# Binder variants against an Acinetobacter phage tail assembly protein

The target is a phage tail assembly protein from Acinetobacter.

Target sequence: MEPTQEQIETTQTIANPNEKVIELETPIMIGGSQVTHVTVRKPSVPALSGVSLQEIYTTQVDALVKVLPKVTSPQLPAVVIAAMDPVDLAQLGGAVVYFLMPKSQRAVMDAQLSPA

Starting binder, the first template: SDEMRRAKEELKELLRQLIRHAAANRERTERRRARVAERHGGTRRGRAEIRKADAAIAFLRAFRALRKRYLERVEQ

Backbone model:
Amino acid sequence: MEPTQEQIETTQTIANPNEKVIELETPIMIGGSQVTHVTVRKPSVPALSGVSLQEIYTTQVDALVKVLPKVTSPQLPAVVIAAMDPVDLAQLGGAVVYFLMPKSQRAVMDAQLSPA
Amino acid sequence: SDEMRRAKEELKELLRQLIRHAAANRERTERRRARVAERHGGTRRGRAEIRKADAAIAFLRAFRALRKRYLERVEQ
């Protein structure tokens, strides 16, 4: 059953509040395919296993890097993370921090820091 | 509104904390890197630790710079 034009348009205009798409400054290769965009999902409780919120908020690099493979699409292997552009990793880590903020603080970031 | 104003102040404080922690973590990592390079830089394990430290330093600099830019925009 094919979706109607109305269903397609509604789906295309609805932003997913539990995902954030990051455009990479430096495209990467995963499985022989070039990747230019990485989606970061809101971390689930299992994705945070072995990592404390305090480690994330105190900017412990090892903690942020442990979470990224569990919350990225495409999934980022450790060897790719080790070679990525530091600016791209900083944006991905920032997305993790963003999803761990209270809703009211996320709303301020969305209003003040989103591209026009 | 008072709710939005309070959330903005809390976000600014969180951003300041992230900036401070990233700078402190970078400095600690730089000191550890220097010690490893001096004492163990000729070993396979020491070189691996140096590469890890260099990656962490680069990440922390970029992370801090982005948070600092966000703080400046929120303060405007």
């Amino acid at each position: 059953m094919e979706p109607t034009q109305e269903q397609i348009e509604t789906t295309q205009t609805i932003a997913n509040p539990n995902e954030k798409v990051i455009e990479l400054e430096t495209p990467i290769m995963i499985g022989g395919s070039q990747v230019t965009h990485v989606t970061v999902r809101k971390p689930s409780v299992p994705a945070l296993s072995g990592v404390s919120l305090q480690e994330i908020y105190t900017t412990q690099v090892d903690a942020l890097v442990k979470v990224l493979p569990k919350v990225t699409s495409p999934q980022l292997p450790a060897v790719v993370i080790a070679a990525m552009d530091p600016v791209d990793l900083a944006q991905l880590g920032g997305a993790v921090v963003y999803f761990l903020m209270p809703k009211s603080q996320r709303a301020v970031m969305d209003a003040q820091l989103s591209p026009a | 509104s008072d709710e939005m104003r309070r959330a903005k102040e809390e976000l600014k404080e969180l951003l300041r904390q992230l900036i401070r922690h990233a700078a402190a973590n970078r400095e600690r990592t730089e000191r550890r890197r220097a010690r490893v390079a001096e004492r163990h830089g000729g070993t396979r394990r020491g070189r691996a630790e140096i590469r890890k430290a260099d990656a962490a330093i680069a990440f922390l600099r970029a992370f801090r710079a982005l948070r600092k830019r966000y703080l400046e925009r929120v303060e405007q």

All structures and changes in binding described here are computed predictions, not measurements.

## L to F at position 15

Introduced into the template, L to F at position 15 produces no net change in predicted binding. On the binder's first helix, L15 has no steady partner, whereas F15 reaches target M109 and L113. Binder F63 and L66 lose contact with target V97 and A90, respectively, which may offset the gain. The template stays.

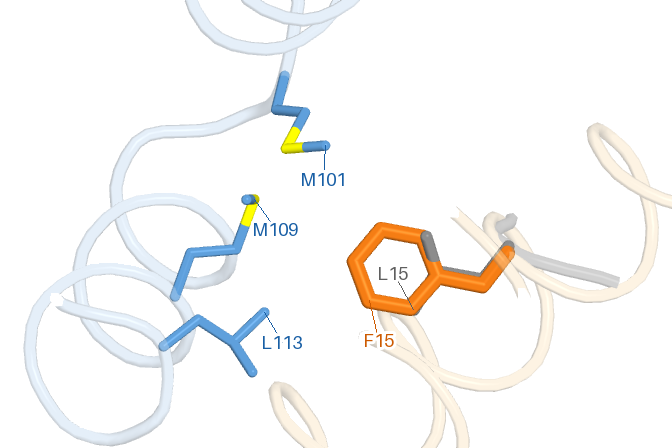
L to F at position 15 beside target M101, M109 and L113, with the old side chain gray, the new one orange and target residues blue. Each close-up shows one of several predicted models, with close polar atoms joined by dashes; the discussion ignores those that don't recur across predictions.

## R to Y at position 20 and Y to L at position 70

If the binder takes on R to Y at position 20 and Y to L at position 70, its engagement with the target is expected to be enhanced. Neither residue at 20 touches the target consistently. On the second helix, Y70 lies against target M109 and L113, while the smaller L70 keeps only M109. The contacts do not explain the gain, and neither swap can be credited alone. Both enter the template.

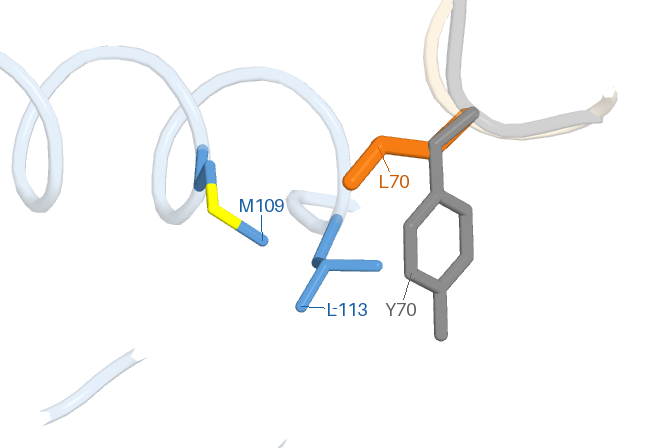
Y to L at position 70, with target M109 and L113.

## F to D at position 59

After F to D at position 59, the binder is predicted to hold the target far more loosely. F59 fills a nonpolar patch formed by target V61, L64, L89 and A90, and the variant cannot be placed reliably. A short, charged side chain probably leaves this patch unfilled and is costly to bury. F59 stays.

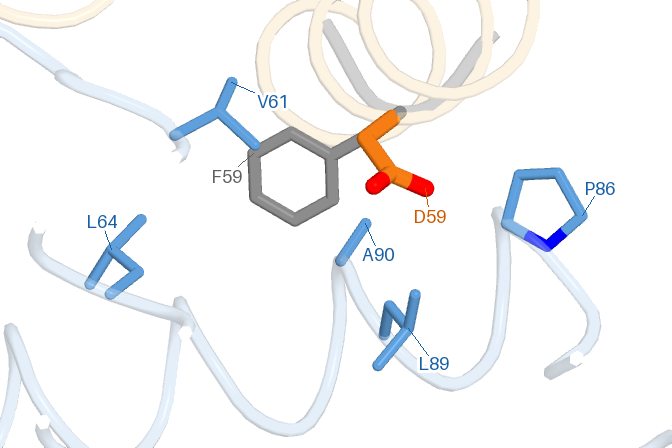
F to D at position 59, overlaid on the template's pose, with target V61, L64, P86, L89 and A90.

## R to W at position 67

The variant with R to W at position 67 is predicted to bind the target better. R67 only grazes target A90 and G94, whereas W67 rests on G94, V97 and M101. Glycine's lack of a side chain plausibly leaves room for the broad ring. Binder L18 gains target V97, and F63 gains L64 and G93, although binder L60 and L66 lose contacts. W67 joins the template.

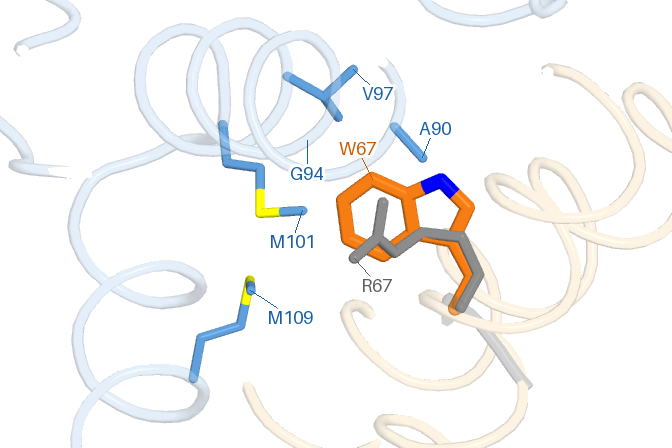
R to W at position 67, with target A90, G94, V97, M101 and M109.

## N to H at position 25 and W to F at position 67

Together, N to H at position 25 and W to F at position 67 leave the predicted hold much looser. N25 hydrogen-bonds to the backbone of target T58 and T59; H25 keeps the T59 bond and touches Q60. F67 retains target V97 but not G94 or M101, and binder L18 loses V97. The smaller ring may cover too little surface, but the swaps are not separated, and both are dropped.

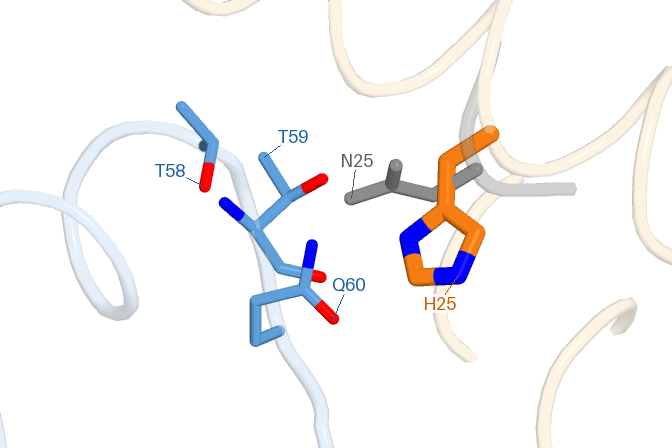
N to H at position 25, with target T58, T59 and Q60.

## H to K at position 21

With H to K at position 21, the modelled complex seems more loosely bound. Both residues touch target T58, but binder L60 and F63 lose target V61 and L64, respectively. The compact ring may seat this region better than a flexible, charged chain. H21 stays.

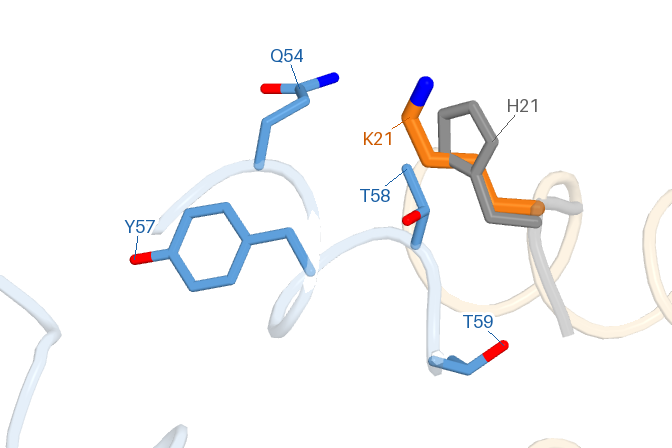
H to K at position 21, with target Q54, Y57, T58 and T59.

## R to Y at position 73

In the template, R to Y at position 73 produces a predicted loss in binding. R73 hydrogen-bonds to the backbone of target Q112, whereas Y73 leans on L113. Binder H21 and A22 gain backbone hydrogen bonds to target T59, but W67 loses target M101. The rigid ring may shift the binder unfavorably. The swap is dropped.

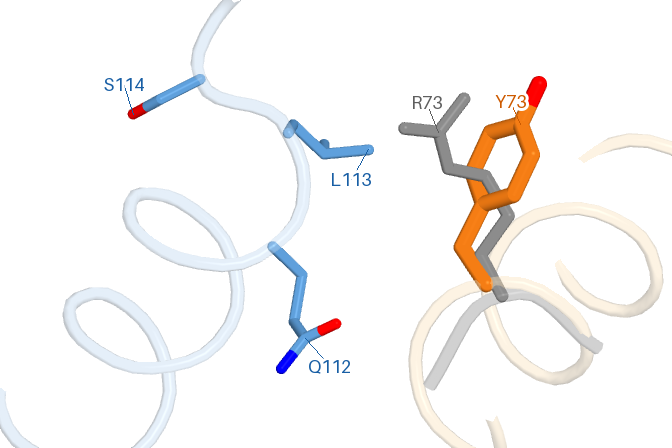
R to Y at position 73, with target Q112, L113 and S114.

## A to W at position 58

If the binder takes on A to W at position 58, its engagement is expected to be impaired. Both residues contact only target P86, so the added bulk finds no new partner and may crowd the site. A58 stays.

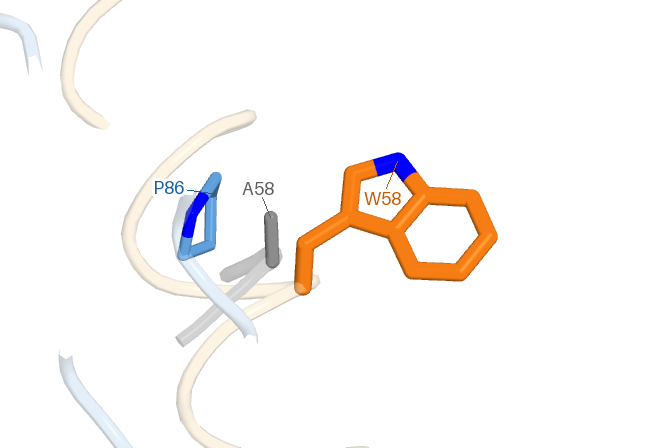
A to W at position 58, with target P86.

## N to Y at position 25 and L to A at position 60

After N to Y at position 25 and L to A at position 60, the binder is expected to hold about as tightly as the template. Y25 trades the backbone hydrogen bonds for packing against target T59 and Q60. A60 gives up target V61 and just brushes T59. Binder F59 gains target T59, while F63 loses L64 and W67 loses M101. New packing may balance the losses. Neither swap is kept.

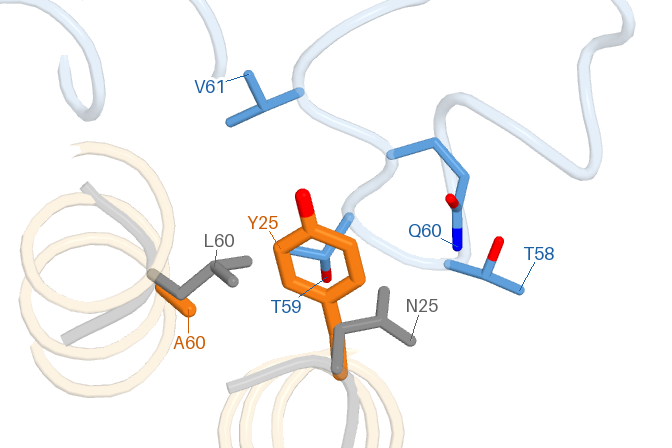
N to Y at position 25 and L to A at position 60, with target T58, T59, Q60 and V61.

## L to F at position 15, alongside Y20, W67 and L70

On the current template, the variant with L to F at position 15 is predicted to bind better. F15 again reaches target M109 and L113, which L15 does not steadily touch. Binder K8 gains target Q112, V74 gains L113, and R73 moves its hydrogen bond from the backbone of Q112 to that of L113. Binder L70 loses target M109. The same swap was neutral earlier, so its value appears to depend on context, perhaps on room freed by the smaller L70. F15 joins the template.

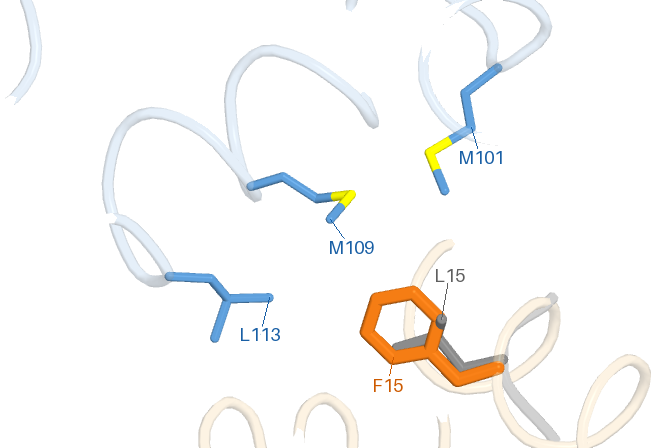
L to F at position 15, with target M101, M109 and L113.

## L to I at position 11

L to I at position 11 leaves the predicted hold as it was. L11 touches target M101, Q105, V108 and M109; I11, branched nearer the backbone, keeps only Q105 and V108. A new hydrogen bond from binder E10 to target Q105 may compensate. L11 stays.

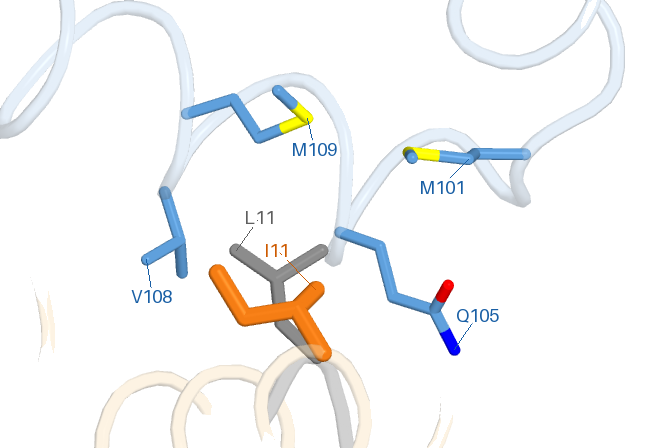
L to I at position 11, with target M101, Q105, V108 and M109.

## R to M at position 73

With R to M at position 73, the modelled complex seems just as tightly bound. M73 keeps arginine's packing against target L113 but loses its hydrogen bonds to the L113 and S114 backbone. Given the earlier tyrosine result, a long, flexible chain may matter more than those bonds. R73 stays.

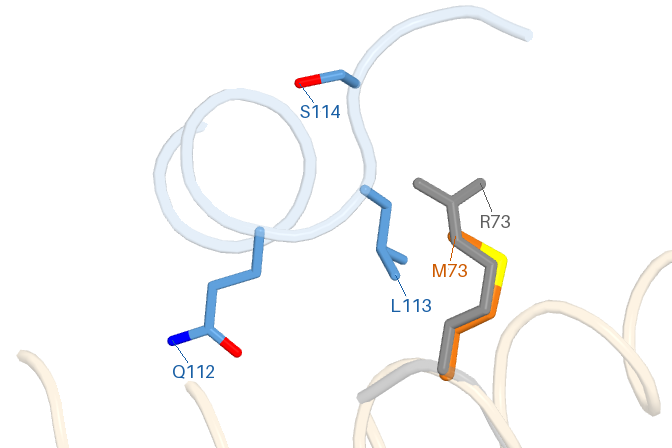
R to M at position 73, with target Q112, L113 and S114.

## A to V at position 56

Introduced into the template, A to V at position 56 produces no net change in predicted binding. Both residues rest on target V61, and the extra methyl groups reach nothing new. A56 stays.

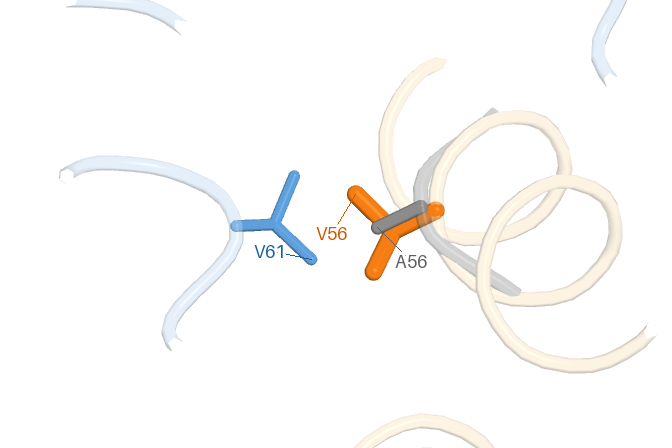
A to V at position 56, with target V61.

## R to N at position 28 and L to K at position 60

If the binder takes on R to N at position 28 and L to K at position 60, its engagement is predicted to be impaired. N28 loses arginine's faint contact with target Q60, and K60 touches target T59 instead of V61. Binder F59 gains target T59, but N25 loses its bond to that residue's backbone and F63 loses target L64. A charge beside the nonpolar patch may be responsible, though neither swap is isolated. Both are dropped.

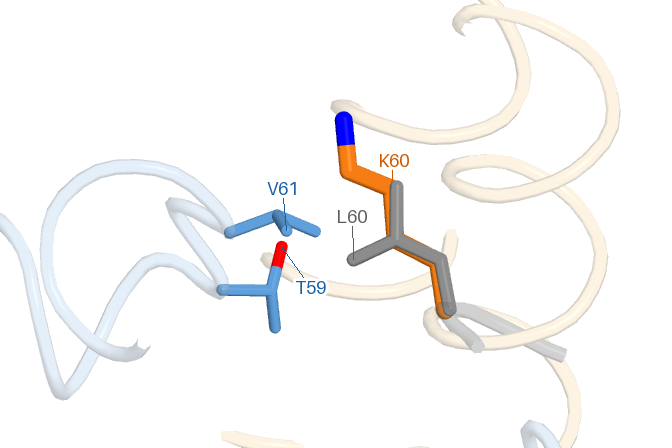
L to K at position 60, with target T59 and V61.

## R to E at position 28 and V to L at position 74

After R to E at position 28 and V to L at position 74, the binder is expected to hold about as tightly as the template. E28 no longer grazes target Q60, while L74 adds target Q112 to valine's contact with L113. Both positions appear peripheral, and neither swap is kept.

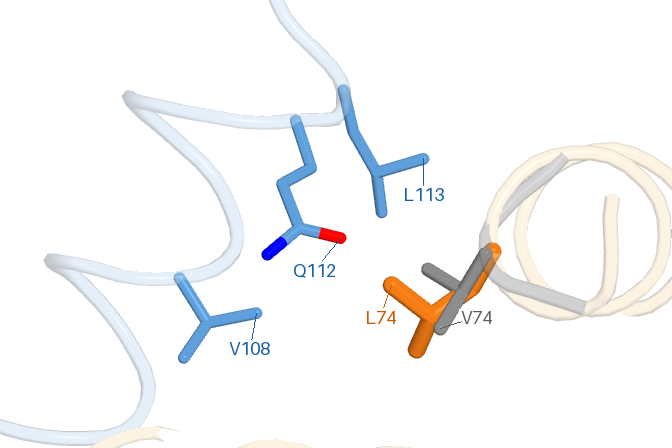
V to L at position 74, with target V108, Q112 and L113.

## K to T at position 8

The variant with K to T at position 8 is predicted to bind about equally well. K8 lies against target V108 and Q112 and hydrogen-bonds to Q112, while the shorter T8 scarcely reaches either. These contacts seem to contribute little. K8 stays.

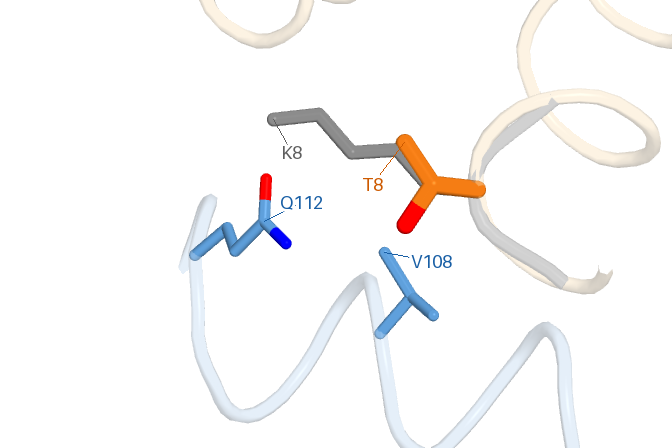
K to T at position 8, with target V108 and Q112.

## Final design and target preferences

The best design carries F15, Y20, W67 and L70 and is predicted to bind far better than the starting binder.

Final sequence: SDEMRRAKEELKELFRQLIYHAAANRERTERRRARVAERHGGTRRGRAEIRKADAAIAFLRAFRALWKRLLERVEQ

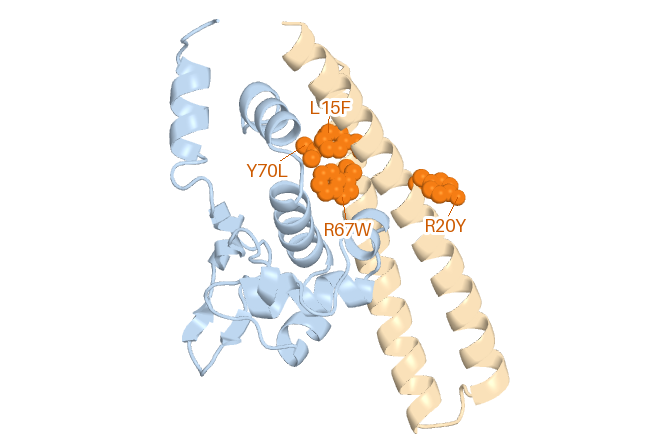
The final complex, with the target pale blue, the binder pale orange and side chains that differ from the start as orange spheres.

The predictions favor large nonpolar side chains along the target's hydrophobic surface. Binder F59 covers target V61, L64, L89 and A90, with F63 alongside, and W67 covers G94, V97 and M101. F15 covers target M109 and L113, but helps only in the template containing Y20, W67 and L70.

Around this core, they favor histidine over lysine at binder position 21, alanine over tryptophan at 58, and flexible arginine or methionine over tyrosine at 73. Positions 8, 11 and 56 tolerate the modest swaps tried, and some hydrogen bonds appear dispensable. Above all, the predictions argue against aspartate at 59 and, less certainly because those swaps were paired, against lysine at 60 or a smaller ring at 67.